The binder covers a largely helical surface of a DUF7344 domain-containing protein from Halobacteria, where aromatic and aliphatic side chains lie among a few charged ones. Nothing here was tested at the bench: the structures and all changes in binding are computed.

Target sequence: MQSRQPGGPGEVVERWDRVFAALSAEPRRQIVTELMDVAPGEAVSLPEAGTNPALETEPERLQTQLHHHHLPVLADAGLVQWERDPFRAYRGRDFEEVTIVLESLYANVDAMPDRLVRGCRRLEREREQERDDDGGSSGYGVKG

Starting binder: SNLSREELKERIREALKEIAERIGDVVNPEKFEEFLKSGDYDEIVDFLADLYEKEGNPFLVEIHIRAFLYFHLP

Computed backbone of the complex, before any changes:
């Protein structure tokens, strides 16, 4: 819980739902994850930061979806700022709200049931990072 | 402790259903009903109970409930 959060309970709940709604699509989760991995103030390149290599979305279609839908959603939530020339994104004014939520999830990723992790690429990556120490199995060790 | 594990799990089941109803425009009702009948439901409730017993923080439980509902049940 941020010490900077404004008062009433209704406002806090609205902010959480705003954050989770913004994170409900994979390209938006990818962009936010990439922004967490660079220094505050640094940009990530688009459409690259919104790609999921496991999905077969065409780059031109993704670029259109980012420009007309995903980036406006992220910007309206205060999580991202973005520009067209060059096409790139930066952390928004309220980006810290996302880091709190994601860090809480990452802290428990080893204990999470597969149903909560599988299909969400950023949580799968966090769990794969931890399993790289298991000594040479090339397959995913997901039990489910 | 004052709250038995079974009482805690029942409160978590209630919270999960209440939050799902509140954000009902996001949640696919057929997927939610399938989830409630599955073994995954029991696993997630057990995880959330473990999380609460470890951390004592109901907001952390709510964060994980919302993550499940928003990421996996649209």
């Amino acid at each position: 819980m941020q010490s900077r959060q404004p008062g009433g309970p209704g406002e806090v709940v609205e902010r959480w739902d705003r954050v989770f709604a913004a994170l409900s699509a994979e390209p938006r989760r990818q962009i936010v994850t990439e922004l967490m991995d660079v220094a505050p103030g640094e940009a990530v390149s688009l459409p690259e930061a919104g790609t999921n290599p496991a999905l077969e979305t065409e780059p031109e279609r993704l670029q259109t979806q980012l420009h007309h839908h995903h980036l406006p959603v992220l910007a309206d939530a205060g999580l991202v700022q973005w520009e067209r020339d060059p096409f790139r994104a930066y952390r928004g004014r309220d980006f810290e709200e996302v880091t709190i939520v994601l860090e809480s999830l990452y802290a428990n990723v080893d204990a999470m049931p597969d149903r909560l992790v599988r299909g969400c690429r950023r949580l799968e990556r966090e769990r794969e990072q931890e399993r790289d120490d298991d000594g040479g199995s090339s397959g995913y060790g997901v039990k489910g | 402790s004052n709250l038995s594990r079974e009482e805690l799990k029942e409160r978590i089941r209630e919270a999960l259903k209440e939050i799902a109803e509140r954000i009902g425009d996001v949640v696919n009702p057929e997927k939610f009903e399938e989830f409630l009948k599955s073994g995954d439901y029991d696993e997630i409730v057990d995880f959330l109970a473990d999380l609460y017993e470890k951390e004592g923080n109901p907001f952390l439980v709510e964060i994980h409930i919302r993550a499940f509902l928003y990421f996996h049940l649209p």

Binder helix 4 lies across target W16, F20, L105 and L116, while helix 3 meets the stretch around target P113 and R115. Every mutation is in the binder. Each design is made from, and compared with, the best so far, called the template.

## Design 1: I63Y

Binder I63, in helix 4, packs against target W16, F20 and L105. With tyrosine there, the design scores far below the template. No reliable complex emerges, perhaps because the large, polar-tipped ring does not fit this hydrophobic site.

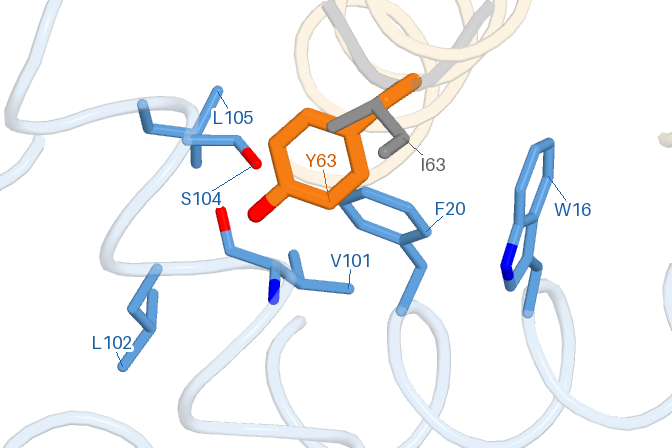
I63Y overlaid on the template's pose near target W16, F20 and L105, with the old side chain gray, the new one orange and target residues blue. Each close-up shows one of several predicted models, with close polar atoms joined by dashes; the discussion ignores those that don't recur across predictions.

## Design 2: I23R/R66H

Binder I23, in helix 1, only grazes target D17, whereas R66 in helix 4 forms a salt bridge with it and leans on target F20. Predicted binding is greatly reduced, and the binder's placement becomes uncertain. Histidine is shorter and mostly neutral, so it may forfeit the bridge, though I23R could also contribute.

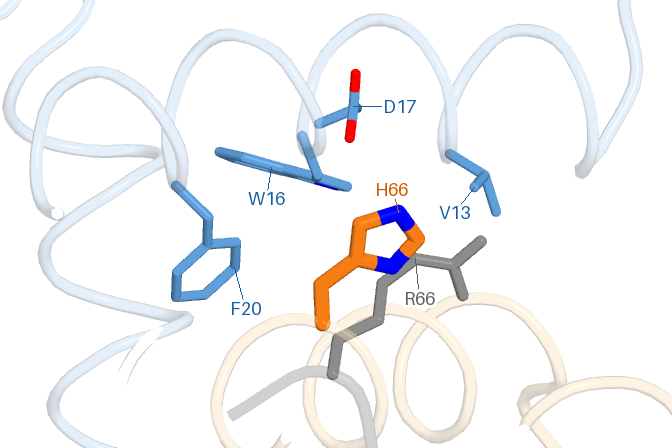
R66H beside target W16, D17 and F20.

## Design 3: D40E/F71Q

In helix 3, binder D40 pairs with the charge of target R115; in helix 4, F71 nestles among target F20, L23, R29 and C120. The pair is predicted to be very damaging, leaving no dependable pose. D40E keeps its charge, so the lost aromatic ring is the likelier, though unproven, cause.

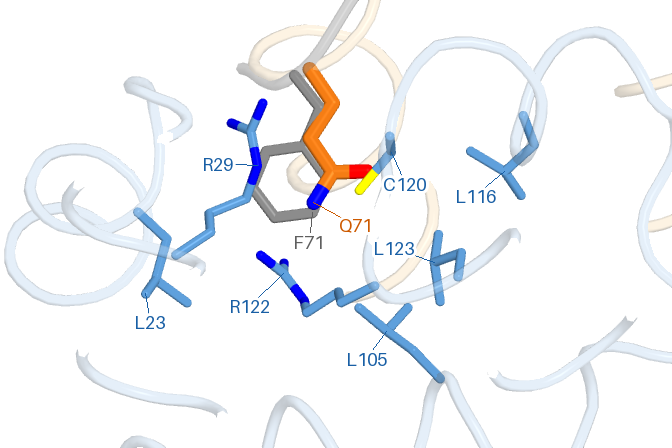
F71Q overlaid on the template's pose near target L23, R29 and C120.

## Design 4: A67E

Binder A67, in helix 4, sits against target F20 and L105. Glutamate is predicted to weaken binding sharply. The complex cannot be modelled with confidence, probably because a longer, charged side chain is forced into a tight, nonpolar space.

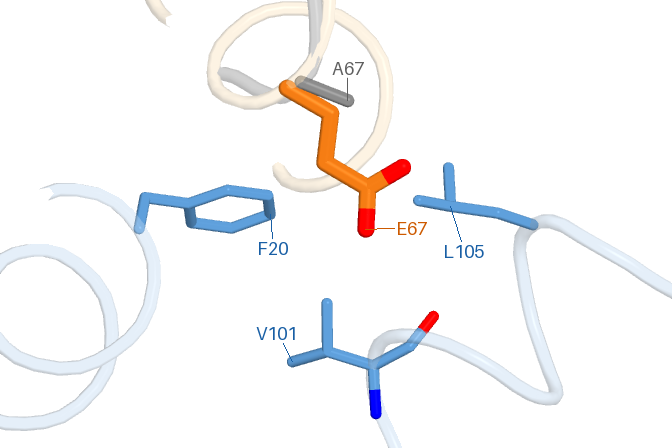
A67E overlaid on the template's pose near target F20, V101 and L105.

## Design 5: H72Y

At the end of helix 4, binder H72 touches target L116 and hydrogen-bonds to its backbone. Predicted binding is essentially unchanged, and the template stays. Tyrosine keeps that bond, adds one to the target V117 backbone and reaches target R118 and G119, while binder I63 loses touch with target W16. More contacts need not mean a better design.

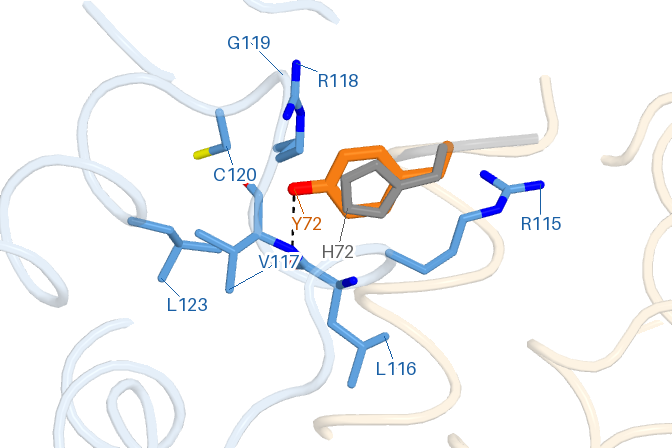
H72Y beside target L116, V117, R118 and G119.

## Design 6: F71H

Histidine replaces binder F71, the ring contacting target F20, L23, R29 and C120. By the score, this design is far inferior, and it has no trustworthy pose. Because the mutation stands alone, it suggests that a smaller, polar ring cannot supply phenylalanine's hydrophobic packing.

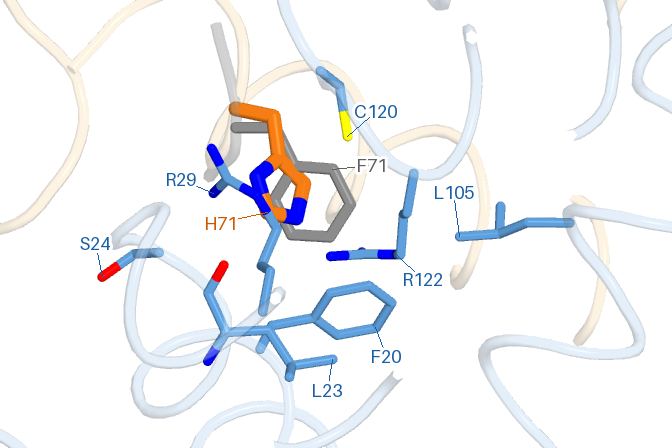
F71H overlaid on the template's pose near target F20, L23, R29 and C120.

## Design 7: D40N/F47L

Both positions lie in binder helix 3: D40 bridges to target R115, and F47 spreads over target N108, A111, M112, P113 and L116. The design falls far below the template in score, without a settled binding mode. Losing the charge, shrinking the hydrophobic surface or both could explain this.

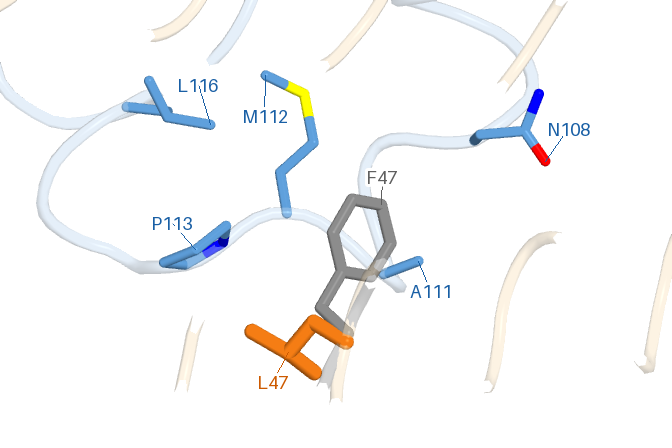
F47L beside target N108, A111, M112, P113 and L116.

## Design 8: F68Y/H72M

Binder F68, in helix 4, rests on target R115 and L116, a turn from H72 and its bond to the target L116 backbone. Predicted binding is reduced. Tyrosine keeps the packing and adds a hydrogen bond to target R115, but methionine touches only target G119. The lost backbone bond may matter, although the two effects cannot be separated.

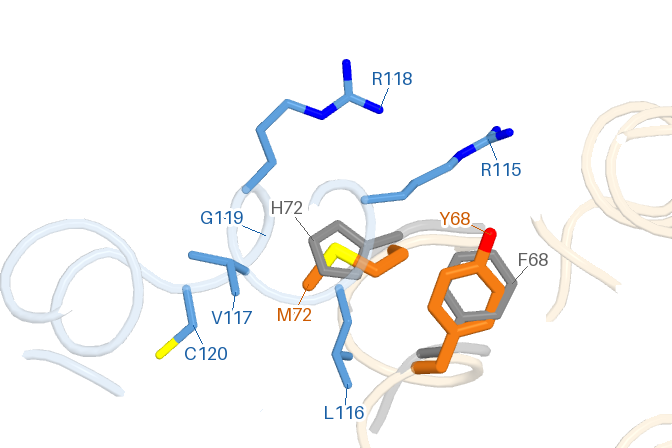
F68Y/H72M beside target R115, L116 and G119.

## Design 9: E62N

Binder E62, in helix 4, makes only glancing contact with target W16. Asparagine is predicted to be advantageous, and this design becomes the template. N62 merely brushes target V13, while binder F59 gains contact with target P9. The contacts explain little; removing a negative charge near the target's acidic E11, E14 and D17 may help.

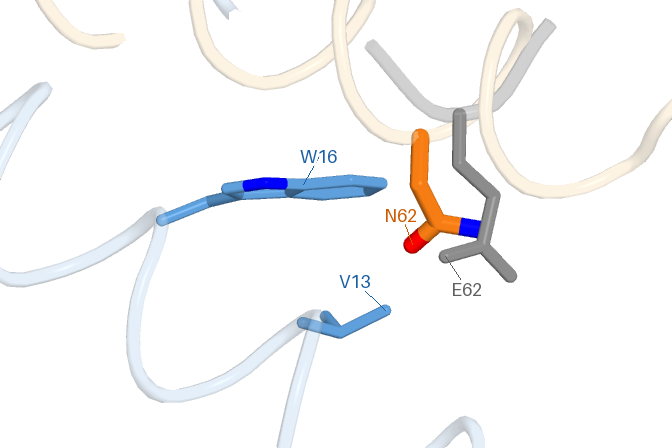
E62N beside target V13 and W16.

## Design 10: I63F/F71M

Binder I63 contacts target W16, F20 and L105, and F71 occupies the neighbouring site by target L23 and C120. Together the mutations are predicted to weaken binding severely, and no convincing complex forms. Both replacements are hydrophobic, which suggests that shape matters at one or both sites.

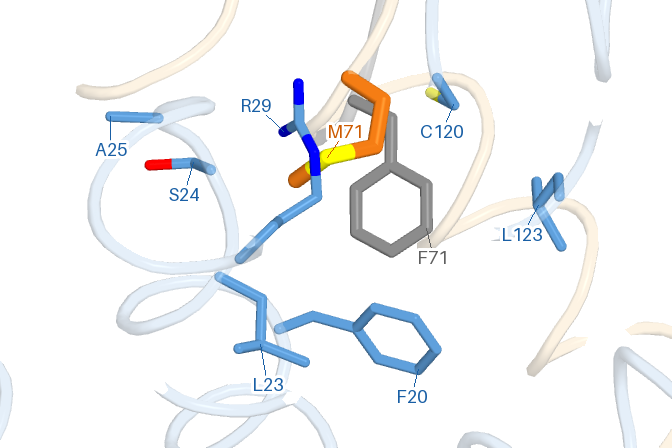
F71M overlaid on the template's pose near target F20, L23, R29 and C120.

## Design 11: A67R

Arginine takes the place of binder A67, whose methyl group meets target F20 and L105. The design scores far below the template, with its pose unresolved. Since both charges fare badly here, the site probably lacks room, tolerance for charge, or both.

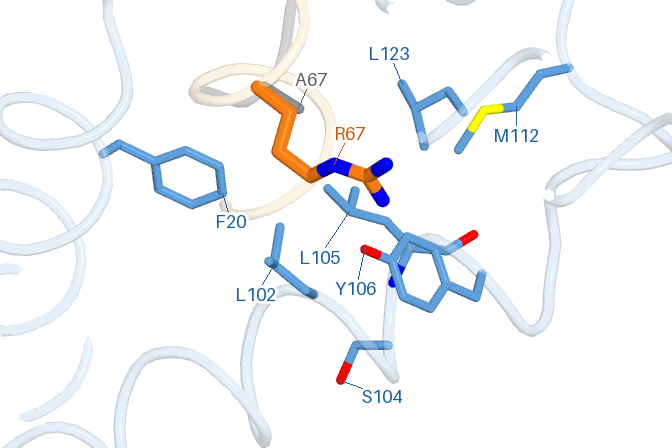
A67R overlaid on the template's pose near target F20 and L105.

## Design 12: I63L

Binder I63, against target W16, F20 and L105, is exchanged for its isomer. The result is inferior by the score. Leucine keeps those partners and adds target V101, and binder I44 gains target L116, but binder F59 loses target P9. Different branching may shift how the helix sits; the contacts alone do not settle it.

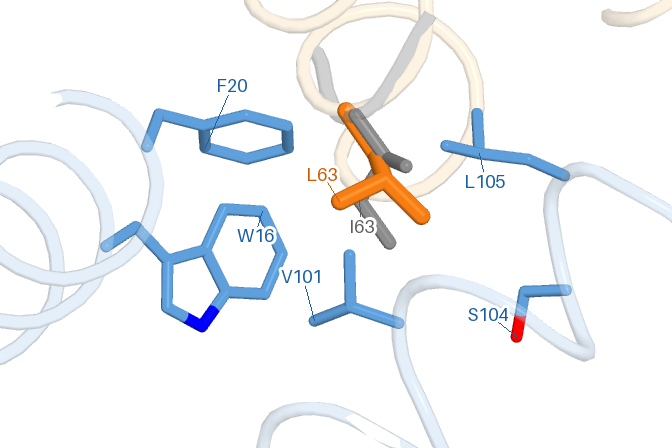
I63L beside target W16, F20, V101 and L105.

## Design 13: R66D/F71L

Binder R66 supplies the salt bridge to target D17, and F71 packs between target F20, L23, R29 and C120. Predicted binding is drastically reduced, with no credible placement. Aspartate would repel target D17 and leucine offers less surface than phenylalanine, so either could be responsible.

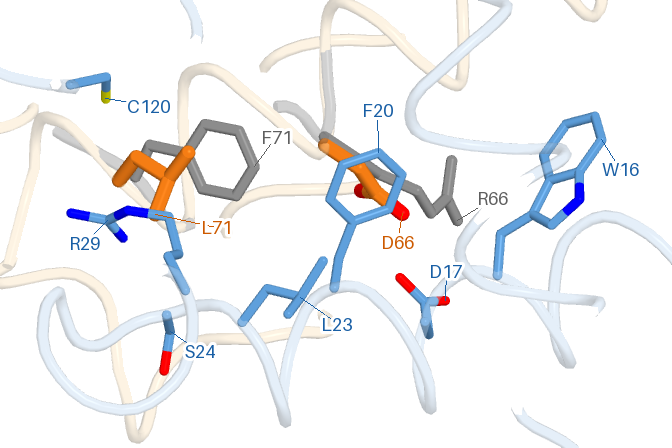
R66D/F71L overlaid on the template's pose near target D17, F20, L23 and R29.

## Design 14: F59M/H64N

In helix 4, binder F59 covers target P9, V13 and W16, while H64 touches target L105. This pair is predicted to be damaging. Methionine contacts only target V12, and asparagine just skims target L105, M112 and L116. Looser contact at either position may account for the decline.

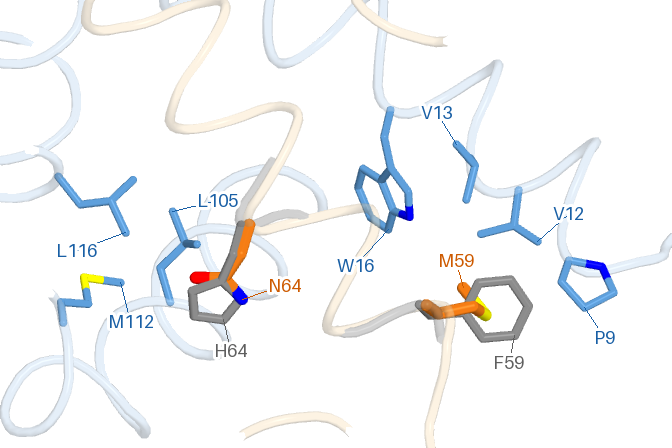
F59M/H64N beside target V12, W16 and L105.

## Design 15: F59E/P74V

Binder F59 again starts against target P9, V13 and W16; P74, at the binder's C-terminus, has no lasting target contact. The design scores above the template and replaces it. E59 hydrogen-bonds to target W16, V74 remains off the interface, and binder I44 loses contact with target R115. A carboxylate accepting a bond from the indole NH is a plausible gain, but neither mutation is tried alone.

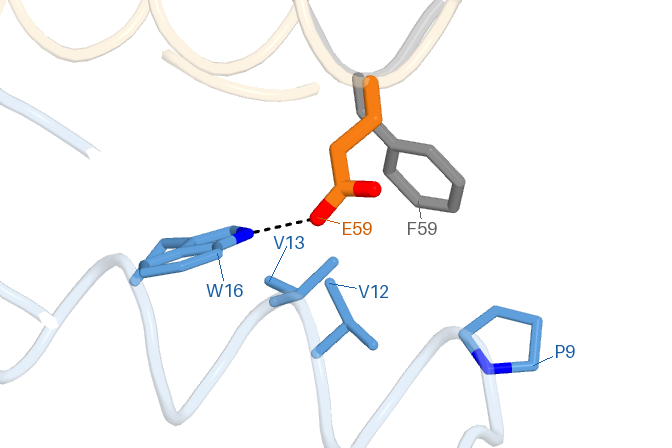
F59E beside target P9, V12, V13 and W16.

## Design 16: E43R/F68Y

Binder E43, in helix 3, lies against target P113, and F68 against target R115 and L116. The combination is predicted to be highly damaging and yields no firm pose. F68Y still allowed one in design 8, so suspicion falls on placing arginine near target R115, although tyrosine may share the cost.

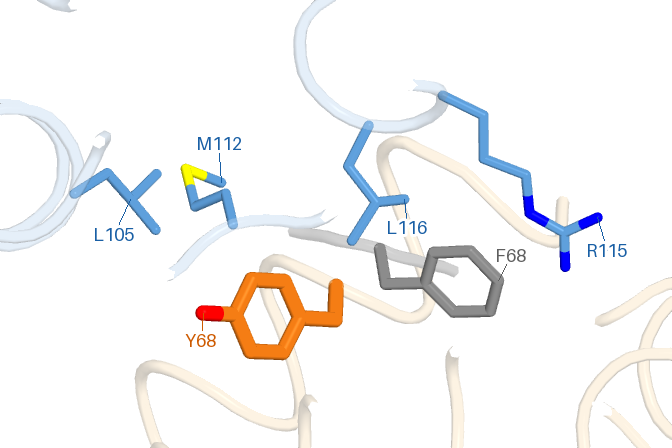
F68Y beside target M112, R115 and L116.

## Design 17: A15L

Binder A15, in helix 1, has no consistent contact with the target. With leucine, predicted binding is improved, and the mutation is kept. L15 packs against target G10 and V12, binder L3 and L8 meet target P9, and binder R22 forms a salt bridge with target E14. The larger side chain seems to give the target's N-terminal loop a surface to settle on.

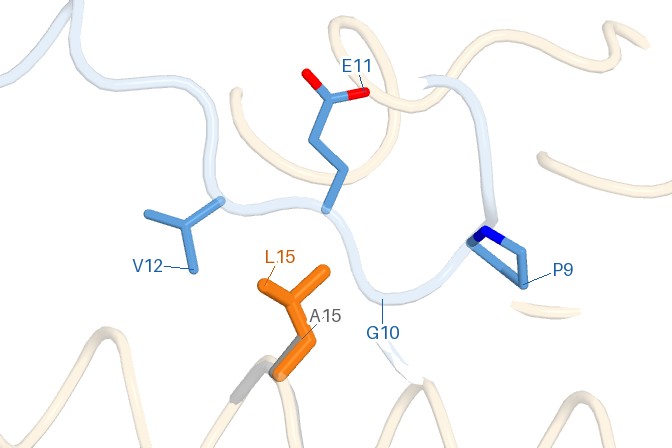
A15L near target P9, G10, E11 and V12, with the old binder overlaid on the new pose.

## The resulting binder

Design 17 is the best overall. It carries A15L/F59E/E62N/P74V, scores far above the starting binder and has a confidently predicted interface.

Final binder: SNLSREELKERIRELLKEIAERIGDVVNPEKFEEFLKSGDYDEIVDFLADLYEKEGNPELVNIHIRAFLYFHLV

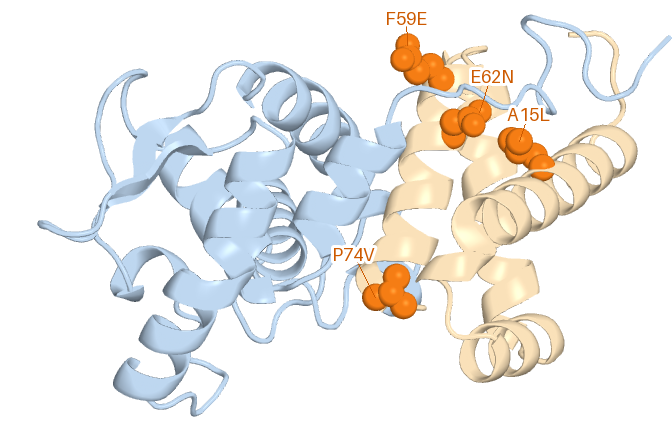
The whole final complex, with the target pale blue, the binder pale orange and side chains that differ from the start as orange spheres.

## What this target wants

The predictions favor keeping the hydrophobic core of binder helix 4: isoleucine at 63, a small alanine at 67 and phenylalanine at 71, all around target F20. They disfavor aromatic rings or leucine at 63, charged side chains at 67 and histidine at 71; other replacements at 71 fare badly too, though only in pairs.

Around that core, paired mutations support retaining binder F47, F68 and the salt bridges from binder R66 to target D17 and binder D40 to target R115. Position 72 accepts histidine or tyrosine, both able to bond to the target L116 backbone.

The predicted gains lie toward the target's N-terminal loop. There the models favor leucine at binder position 15, a neutral asparagine at 62 and, less certainly, glutamate at 59, which in the final complex bonds to target W16 and pairs with target R15.